The target is a bacterial transcriptional regulator annotated with C-terminal CBS domains; the chain used here is short and may be only one domain of it. The binder is a nanobody, a single antibody domain that makes contact mainly through its three CDR loops. Structures and outcomes alike are computed, not measured: a structure prediction model scores each modelled interface, and every effect on binding is read from that score.

Target sequence: MKITLPALKIALSTNIKRLRKEQGISQEKLALKADIDRSYMSEVERCLANPSIEALLKIGNALEVTPCELLQLGKKRS

Starting nanobody: EVQLVESGGGLVRAGGSLRLSCAASLRISDGDYNTMGWFRQDPGKEREFVAAIDMDDGITSYPDSVKGRFTISKDNARNAVYLQMNNLKPEDTAVYYCAVLRYDYETDALYLYWGQGTQVTVSS

A model of the two together, with the target as the first chain:
Amino acid sequence: MKITLPALKIALSTNIKRLRKEQGISQEKLALKADIDRSYMSEVERCLANPSIEALLKIGNALEVTPCELLQLGKKRS
Amino acid sequence: EVQLVESGGGLVRAGGSLRLSCAASLRISDGDYNTMGWFRQDPGKEREFVAAIDMDDGITSYPDSVKGRFTISKDNARNAVYLQMNNLKPEDTAVYYCAVLRYDYETDALYLYWGQGTQVTVSS
Repeated sequence: MKITLPALKIALSTNIKRLRKEQGISQEKLALKADIDRSYMSEVERCLANPSIEALLKIGNALEVTPCELLQLGKKRS
Repeated sequence: EVQLVESGGGLVRAGGSLRLSCAASLRISDGDYNTMGWFRQDPGKEREFVAAIDMDDGITSYPDSVKGRFTISKDNARNAVYLQMNNLKPEDTAVYYCAVLRYDYETDALYLYWGQGTQVTVSS
């Protein structure tokens, strides 16, 4: 299976939204906690940004997960 | 397993419209963490992102190439998404694939599932 950049961006968005909603925090509060610009956080969640490793680290620290977990997209086993 | 069934493809003249449908044959989720969308592919090329919708909050995403012409919508009761394609151009010709990202709480992992694809052909 080959993963495309758009598919990875959607996975990132989906994982971020799941994690912050489970923690009961808004997109705005996540941006504040991660020290990420509000509009940039919106772009990440709307799959319009290509965040740097540093941005993934900041978001991950705010959500208490690793960048690996943010980018997680599994291969379904039969 | 998640099975996705696309319909609505076909042949249309440039400037025309088509509406694609995609329904899950299995329960997708409670709707909190799933994103559904559409990709398209020409032979020999990578799949190109077309549209996505968050099945919980309804927020949509589109690349510039289709923005303003295509609209994705959802029906959570039917576990379905729709792609309204207006002002179609010959370059929109492709096989269109429905996709879903579903979080599996048993494995604690997000997975990507694909439909079989439906052909859209836009003639000049």

Residues are numbered sequentially along each chain. The target's site combines a greasy strip with a strongly basic surface. Pro6, Ala7, Ile10 and Ala11 lie on helices, and Leu73 lies in a loop near the C-terminus. Around them stand Lys2, Lys17, Arg18, Lys21, Arg46, Lys75 and Lys76. The starting nanobody sets CDR3 against the greasy strip and the C-terminal strand, while acidic CDR2 residues face Lys17 and Lys21.

**Step 1: I59N**

The edit replaces Ile59, in CDR2 of the binder, with asparagine. Ile59 sits at the edge of the interface, in only light contact with the target's Lys17 and Arg46. Scoring I59N suggests essentially unchanged binding to the target, and the working design stays as it is. Asn59 makes the same light contacts. With so little resting on this side chain, exchanging a greasy group for a polar one probably costs little.

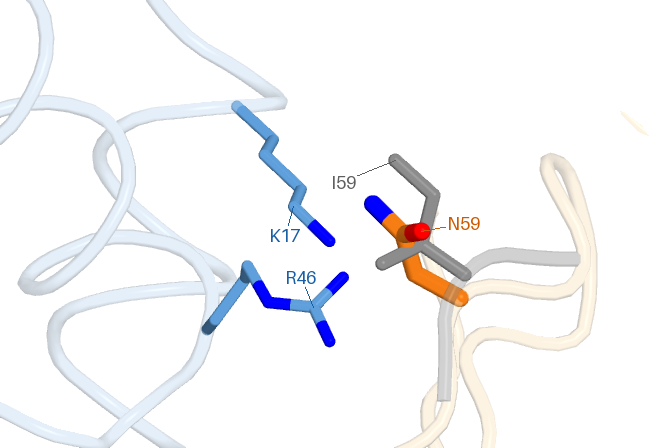
Close-up of I59N beside the target's Lys17 and Arg46, with the old side chain in gray, the new one in orange and target residues in blue. Here and below, any dashes link polar atoms that lie close in one sampled model; the text follows the consensus of the predictions, so the two can differ.

**Step 2: L110F**

The edit places phenylalanine at Leu110, in CDR3. Leu110 packs against the target's Ala11, Thr14 and Leu73, while its backbone hydrogen-bonds to Gln72 and pairs with the backbone of Gly74. The predicted effect of L110F on binding is strongly negative, and the edit is dropped. The model gives no reliable placement for Phe110, so its contacts cannot be read. A plausible reason is that the larger aromatic ring does not suit the space that leucine fills.

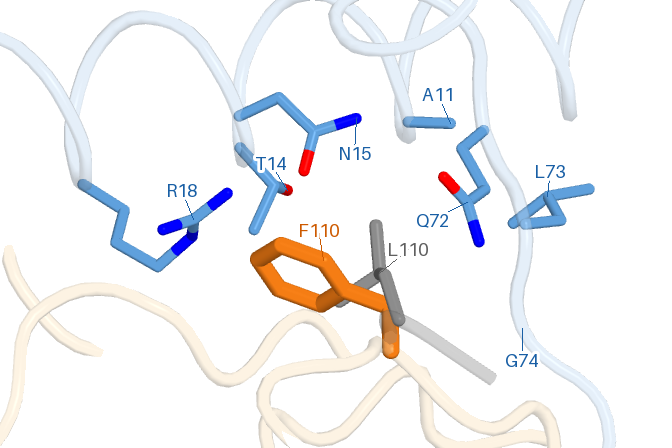
Close-up of L110F with the target's Ala11, Thr14, Asn15, Arg18, Gln72, Leu73 and Gly74.

**Step 3: D57Q**

The edit turns Asp57, in CDR2, into glutamine. Asp57 forms a salt bridge with the target's Lys21. With D57Q, the overall complex is predicted to be more loosely bound, a plain loss, and the working design keeps its aspartate. Gln57 still hydrogen-bonds to Lys21, and the binder's Tyr33 now packs on that lysine too. These contacts do not make up the difference, perhaps because glutamine carries no negative charge to match the lysine.

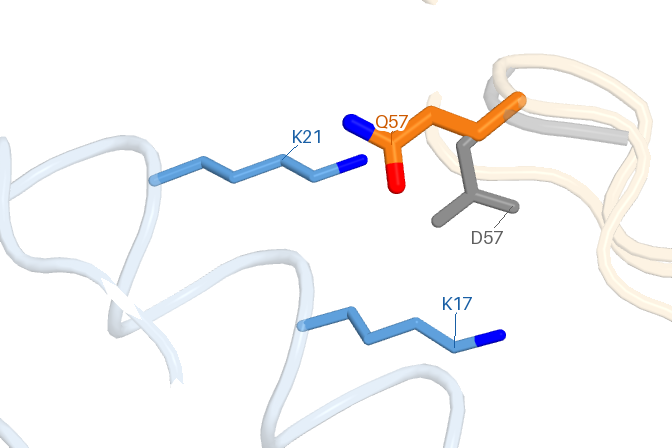
Close-up of D57Q with the target's Lys17 and Lys21.

**Step 4: D54T**

The edit puts threonine in place of Asp54, another acidic CDR2 residue. Asp54 forms a salt bridge with the target's Lys17. For the D54T variant, the predicted affinity shows a plain loss, so the edit is not kept. Thr54 rests against Lys17 without any ionic bond, and Tyr33 of the binder gains packing on Lys21. The likely cost is the lost negative charge, since threonine is neutral.

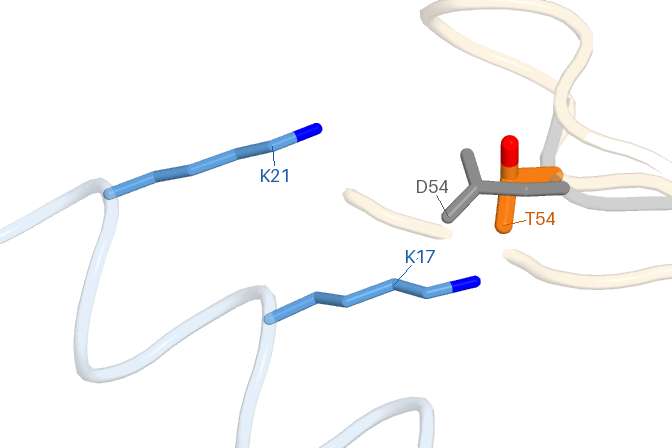
Close-up of D54T with the target's Lys17 and Lys21.

**Step 5: Y103G**

The edit reduces Tyr103, in CDR3, to glycine. Tyr103 lays its side chain against the target's Arg18. With Y103G, the binder likely ranks far below the working design, which therefore remains unchanged. No dependable position emerges for Gly103. Glycine has no side chain with which to cover Arg18, so the loss of the tyrosine's contact surface is a reasonable explanation.

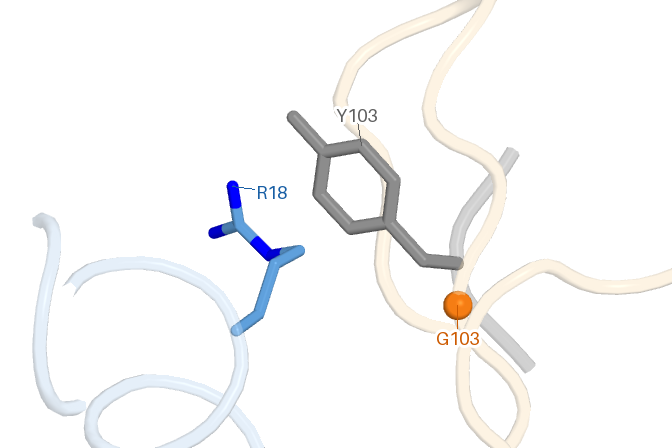
Close-up of Y103G with the target's Arg18.

**Step 6: L110Y**

The edit returns to Leu110 in CDR3, this time with tyrosine. The leucine still packs on the target's Ala11, Thr14 and Leu73, with backbone hydrogen bonds to Gln72 and Gly74. Carrying L110Y, the binder is predicted to attach to the target much less firmly, and the leucine stays. The modelled pose is too uncertain to list contacts for Tyr110. Tyrosine is both bulkier and more polar than leucine, and either property could fit poorly in this mostly greasy setting.

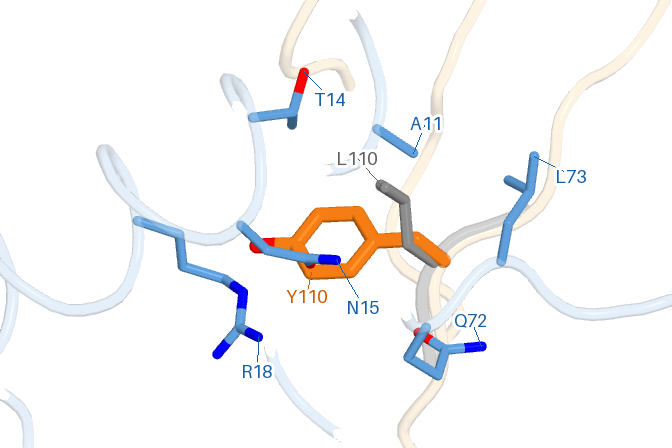
Close-up of L110Y, with the variant laid onto the earlier design's pose, near the target's Ala11, Thr14, Asn15, Arg18, Gln72 and Leu73.

**Step 7: L112Q**

The edit exchanges Leu112, near the end of CDR3, for glutamine. Leu112 packs on the target's Leu73, one greasy side chain against another. Scoring L112Q suggests much poorer binding to the target, and the working design is left alone. Gln112 has no trustworthy placement in the model. The likely problem is polarity: glutamine's amide is a weaker partner for Leu73 than a hydrocarbon side chain.

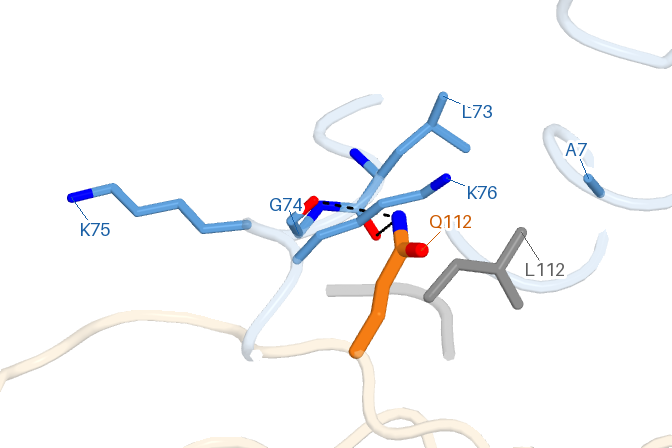
Close-up of L112Q with the target's Ala7, Leu73, Gly74, Lys75 and Lys76.

**Step 8: T60A**

The edit trims Thr60, in CDR2, to alanine. Thr60 has no steady contact with the target, although its neighbors Ile59 and Ser61 lie close to Arg46. The predicted effect of T60A on binding is positive, a plain gain, and the edit is carried forward in a new working design. Ala60 does not touch the target steadily either. The contacts therefore leave the improvement unexplained.

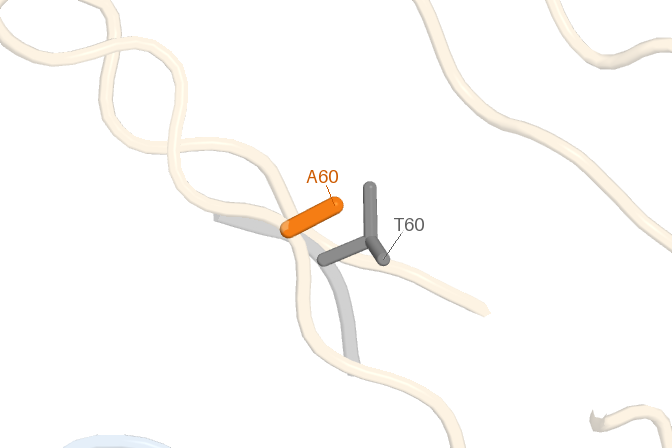
Close-up of T60A, where no target residue lies close enough to be drawn.

**Step 9: T35L**

The edit replaces Thr35, in CDR1, with leucine. In the working design, which now includes Ala60, Thr35 packs on the target's Thr14 and hydrogen-bonds to it. With T35L, the overall complex is predicted to be far more loosely bound, and the edit is rejected. The pose of Leu35 is not reliable enough to describe. Leucine cannot form a side-chain hydrogen bond, so losing the polar link to Thr14 probably contributes.

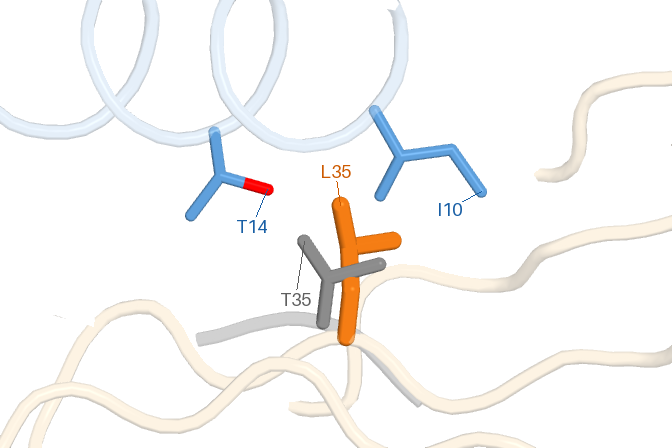
Close-up of T35L with the target's Ile10 and Thr14.

**Step 10: D57N**

The edit changes Asp57 in CDR2 to asparagine, a residue of nearly the same size but without the charge. Asp57 holds the target's Lys21 through a salt bridge. For the D57N variant, the predicted affinity drops by a large margin, and Asp57 stays in place. No confident arrangement is available for Asn57. Because size hardly changes, the missing negative charge is the likeliest reason, in keeping with the smaller loss predicted for glutamine here.

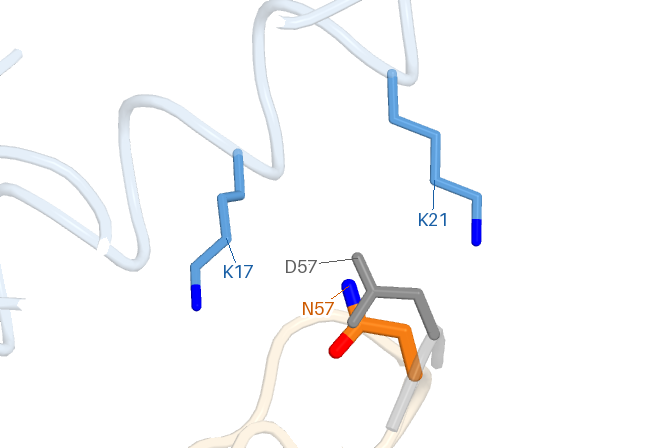
Close-up of D57N with the target's Lys17 and Lys21.

**Step 11: A109T**

The edit puts threonine at Ala109, in CDR3 next to Leu110. Ala109 only grazes the target's Gln72. With A109T, the binder likely ranks above the working design by a plain margin, and the edit is adopted. Thr109 packs properly on Gln72, and the backbone of the binder's Asp108 gains a hydrogen bond to the same residue. Glu46 also comes to rest on Thr4, while Tyr113 loses its packing on Lys76. The larger side chain offers more surface to Gln72, which may account for the gain.

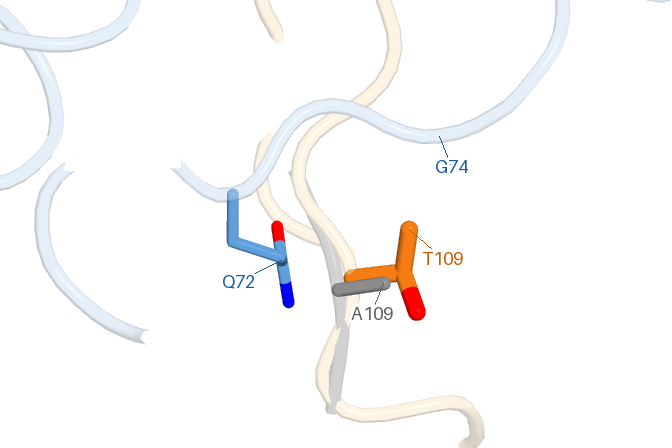
Close-up of A109T with the target's Gln72 and Gly74.

**Step 12: L101F**

The edit swaps Leu101, in CDR3, for phenylalanine. Leu101 packs on the target's Ile10, Ala11 and Thr14. Carrying L101F, the binder is predicted to attach to the target more firmly, again a plain gain, and the working design now includes Phe101. The new ring covers Ala7, Ile10, Ala11 and Leu73. Elsewhere, Tyr33 packs on Arg18 and Lys21 and Asp57 gains a salt bridge with Lys17, while Asn34, Phe39 and Glu46 each give up a contact. A larger greasy surface over a greasy patch is a likely source of the improvement.

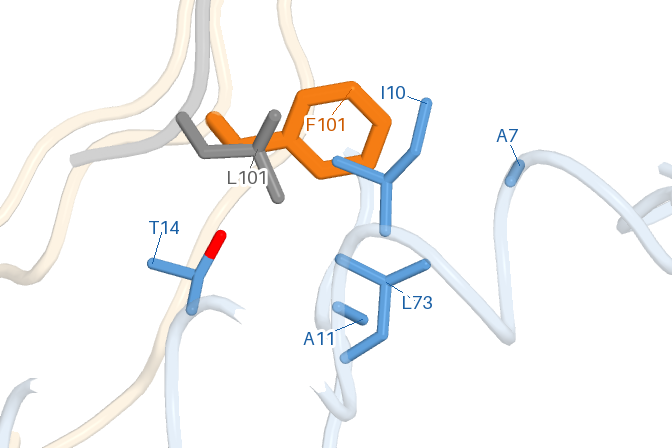
Close-up of L101F with the target's Ala7, Ile10, Ala11, Thr14 and Leu73.

**Step 13: Y103Q**

The edit tries glutamine at Tyr103, the CDR3 residue that lies against the target's Arg18. Scoring Y103Q suggests much poorer binding to the target, so the tyrosine is retained. Gln103 still packs on Arg18, and Asn34 gains packing on Thr14. However, Tyr33 loses Arg18 and Lys21, and Asp108 loses its backbone hydrogen bond to Gln72. Touching Arg18 is evidently not sufficient in the model; the aromatic ring, which glutamine lacks, may matter.

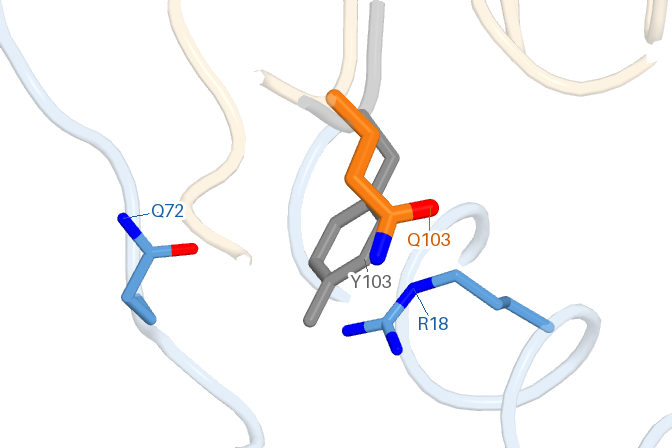
Close-up of Y103Q with the target's Arg18 and Gln72.

**Step 14: Y33F**

The edit removes the hydroxyl of Tyr33, in CDR1, by making it phenylalanine. Tyr33 packs on the target's Arg18 and Lys21. The predicted effect of Y33F on binding is close to neutral, and the working design keeps Tyr33. Phe33 has no steady contact with the target, and Ser61 loses its packing on Arg46, while Asn34 gains packing on Thr14. The tyrosine's contacts thus seem to add little to the predicted strength, though the gain at Thr14 may offset some loss.

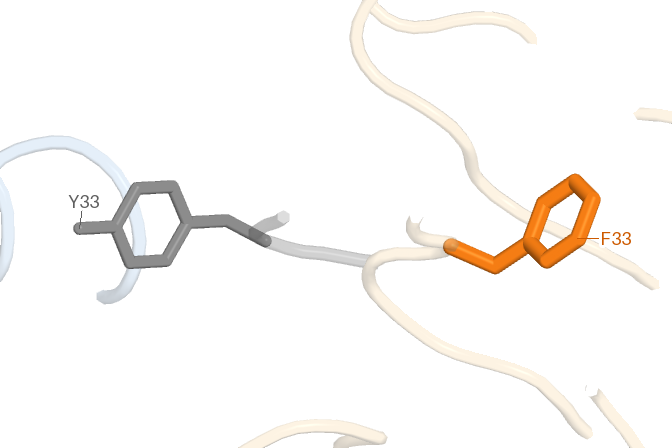
Close-up of Y33F, with the old binder laid onto the new pose and no target residue close enough to be drawn.

**Step 15: L110I**

The edit gives Leu110 its closest relative, isoleucine. Leu110 packs on the target's Ala11, Thr14 and Leu73 and makes backbone hydrogen bonds to Gln72 and Gly74. With L110I, the overall complex is predicted to be far more loosely bound, and leucine remains. Ile110 keeps the packing, adds Asn15 and still pairs with Gly74, but its backbone bond to Gln72 is gone, as is that of Asp108. Asp108 instead forms a salt bridge with Arg18. Since size and greasiness barely change, the side chain's branching shape is the likelier culprit.

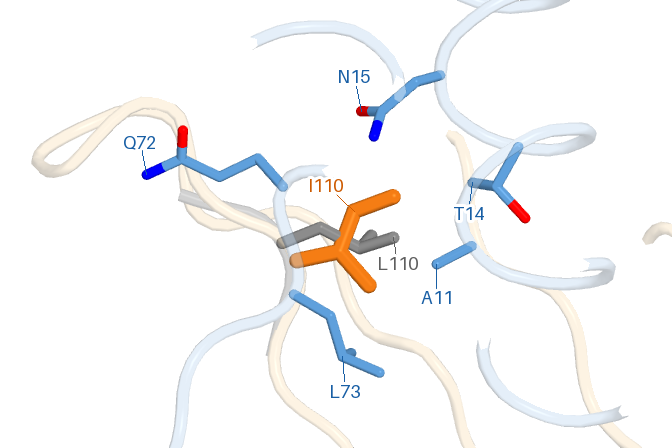
Close-up of L110I with the target's Ala11, Thr14, Asn15, Gln72 and Leu73.

**Step 16: Y103S**

The edit shortens Tyr103 in CDR3 to serine. The tyrosine packs on the target's Arg18. For the Y103S variant, the predicted affinity falls by a large margin, and the edit is not carried forward. Ser103 just grazes Arg18. Asp108 picks up a salt bridge with Arg18 and Leu110 packs on Asn15, while Ser61 lets go of Arg46. The small, polar serine offers neither the ring nor the reach of tyrosine, which probably outweighs the added salt bridge.

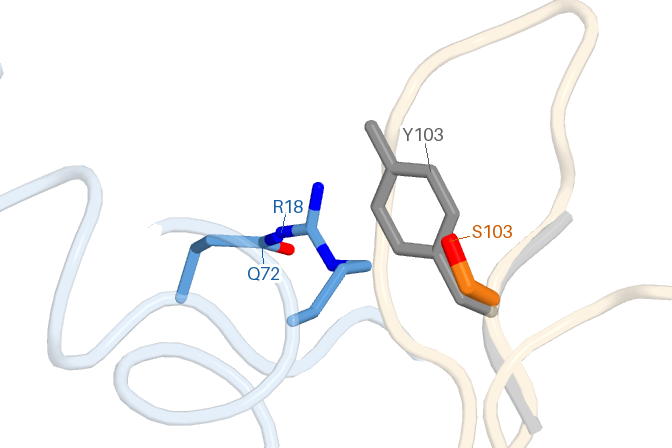
Close-up of Y103S with the target's Arg18 and Gln72.

**The final design and what the target wants**

The best design overall is the one reached with L101F. It carries T60A, A109T and L101F together, and its predicted binding is far better than that of the starting nanobody.

Final nanobody: EVQLVESGGGLVRAGGSLRLSCAASLRISDGDYNTMGWFRQDPGKEREFVAAIDMDDGIASYPDSVKGRFTISKDNARNAVYLQMNNLKPEDTAVYYCAVFRYDYETDTLYLYWGQGTQVTVSS

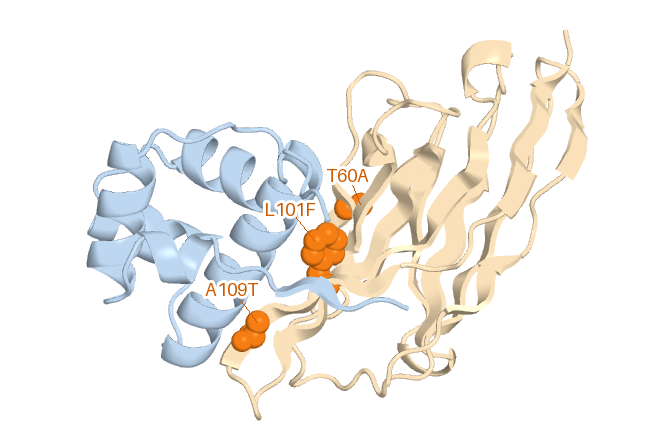
The whole final complex, with the target in pale blue, the binder in pale orange and the side chains that differ from the start as orange spheres.

The predictions favor a binder that matches both halves of this site. Over the greasy strip, position 101 does well with a broad aromatic side chain, and position 112 favors leucine over polar glutamine. Position 110 is exacting: phenylalanine, tyrosine and even isoleucine all fare far worse than leucine there, so both bulk and shape deserve care.

Against the basic surface, acidic residues are the better choice. Asp57 loses ground when made neutral, even with a hydrogen bond to Lys21 preserved, and Asp54 loses ground as threonine. Asp56 also forms a salt bridge with Lys21 and Glu46 one with Lys2, but neither is tested. Position 103 needs tyrosine over Arg18; glycine, serine and glutamine are all far worse, whether or not they still touch it.

Position 35 favors threonine, which can hydrogen-bond to Thr14, over leucine. Position 109 benefits from a side chain large enough to pack on Gln72. Positions 59 and 33 tolerate the single changes tried, so they offer some freedom. Alanine at position 60 helps for reasons the contacts do not show. What to avoid, then, is neutralizing the CDR2 acids, putting polar groups against Leu73, and reshaping Leu110.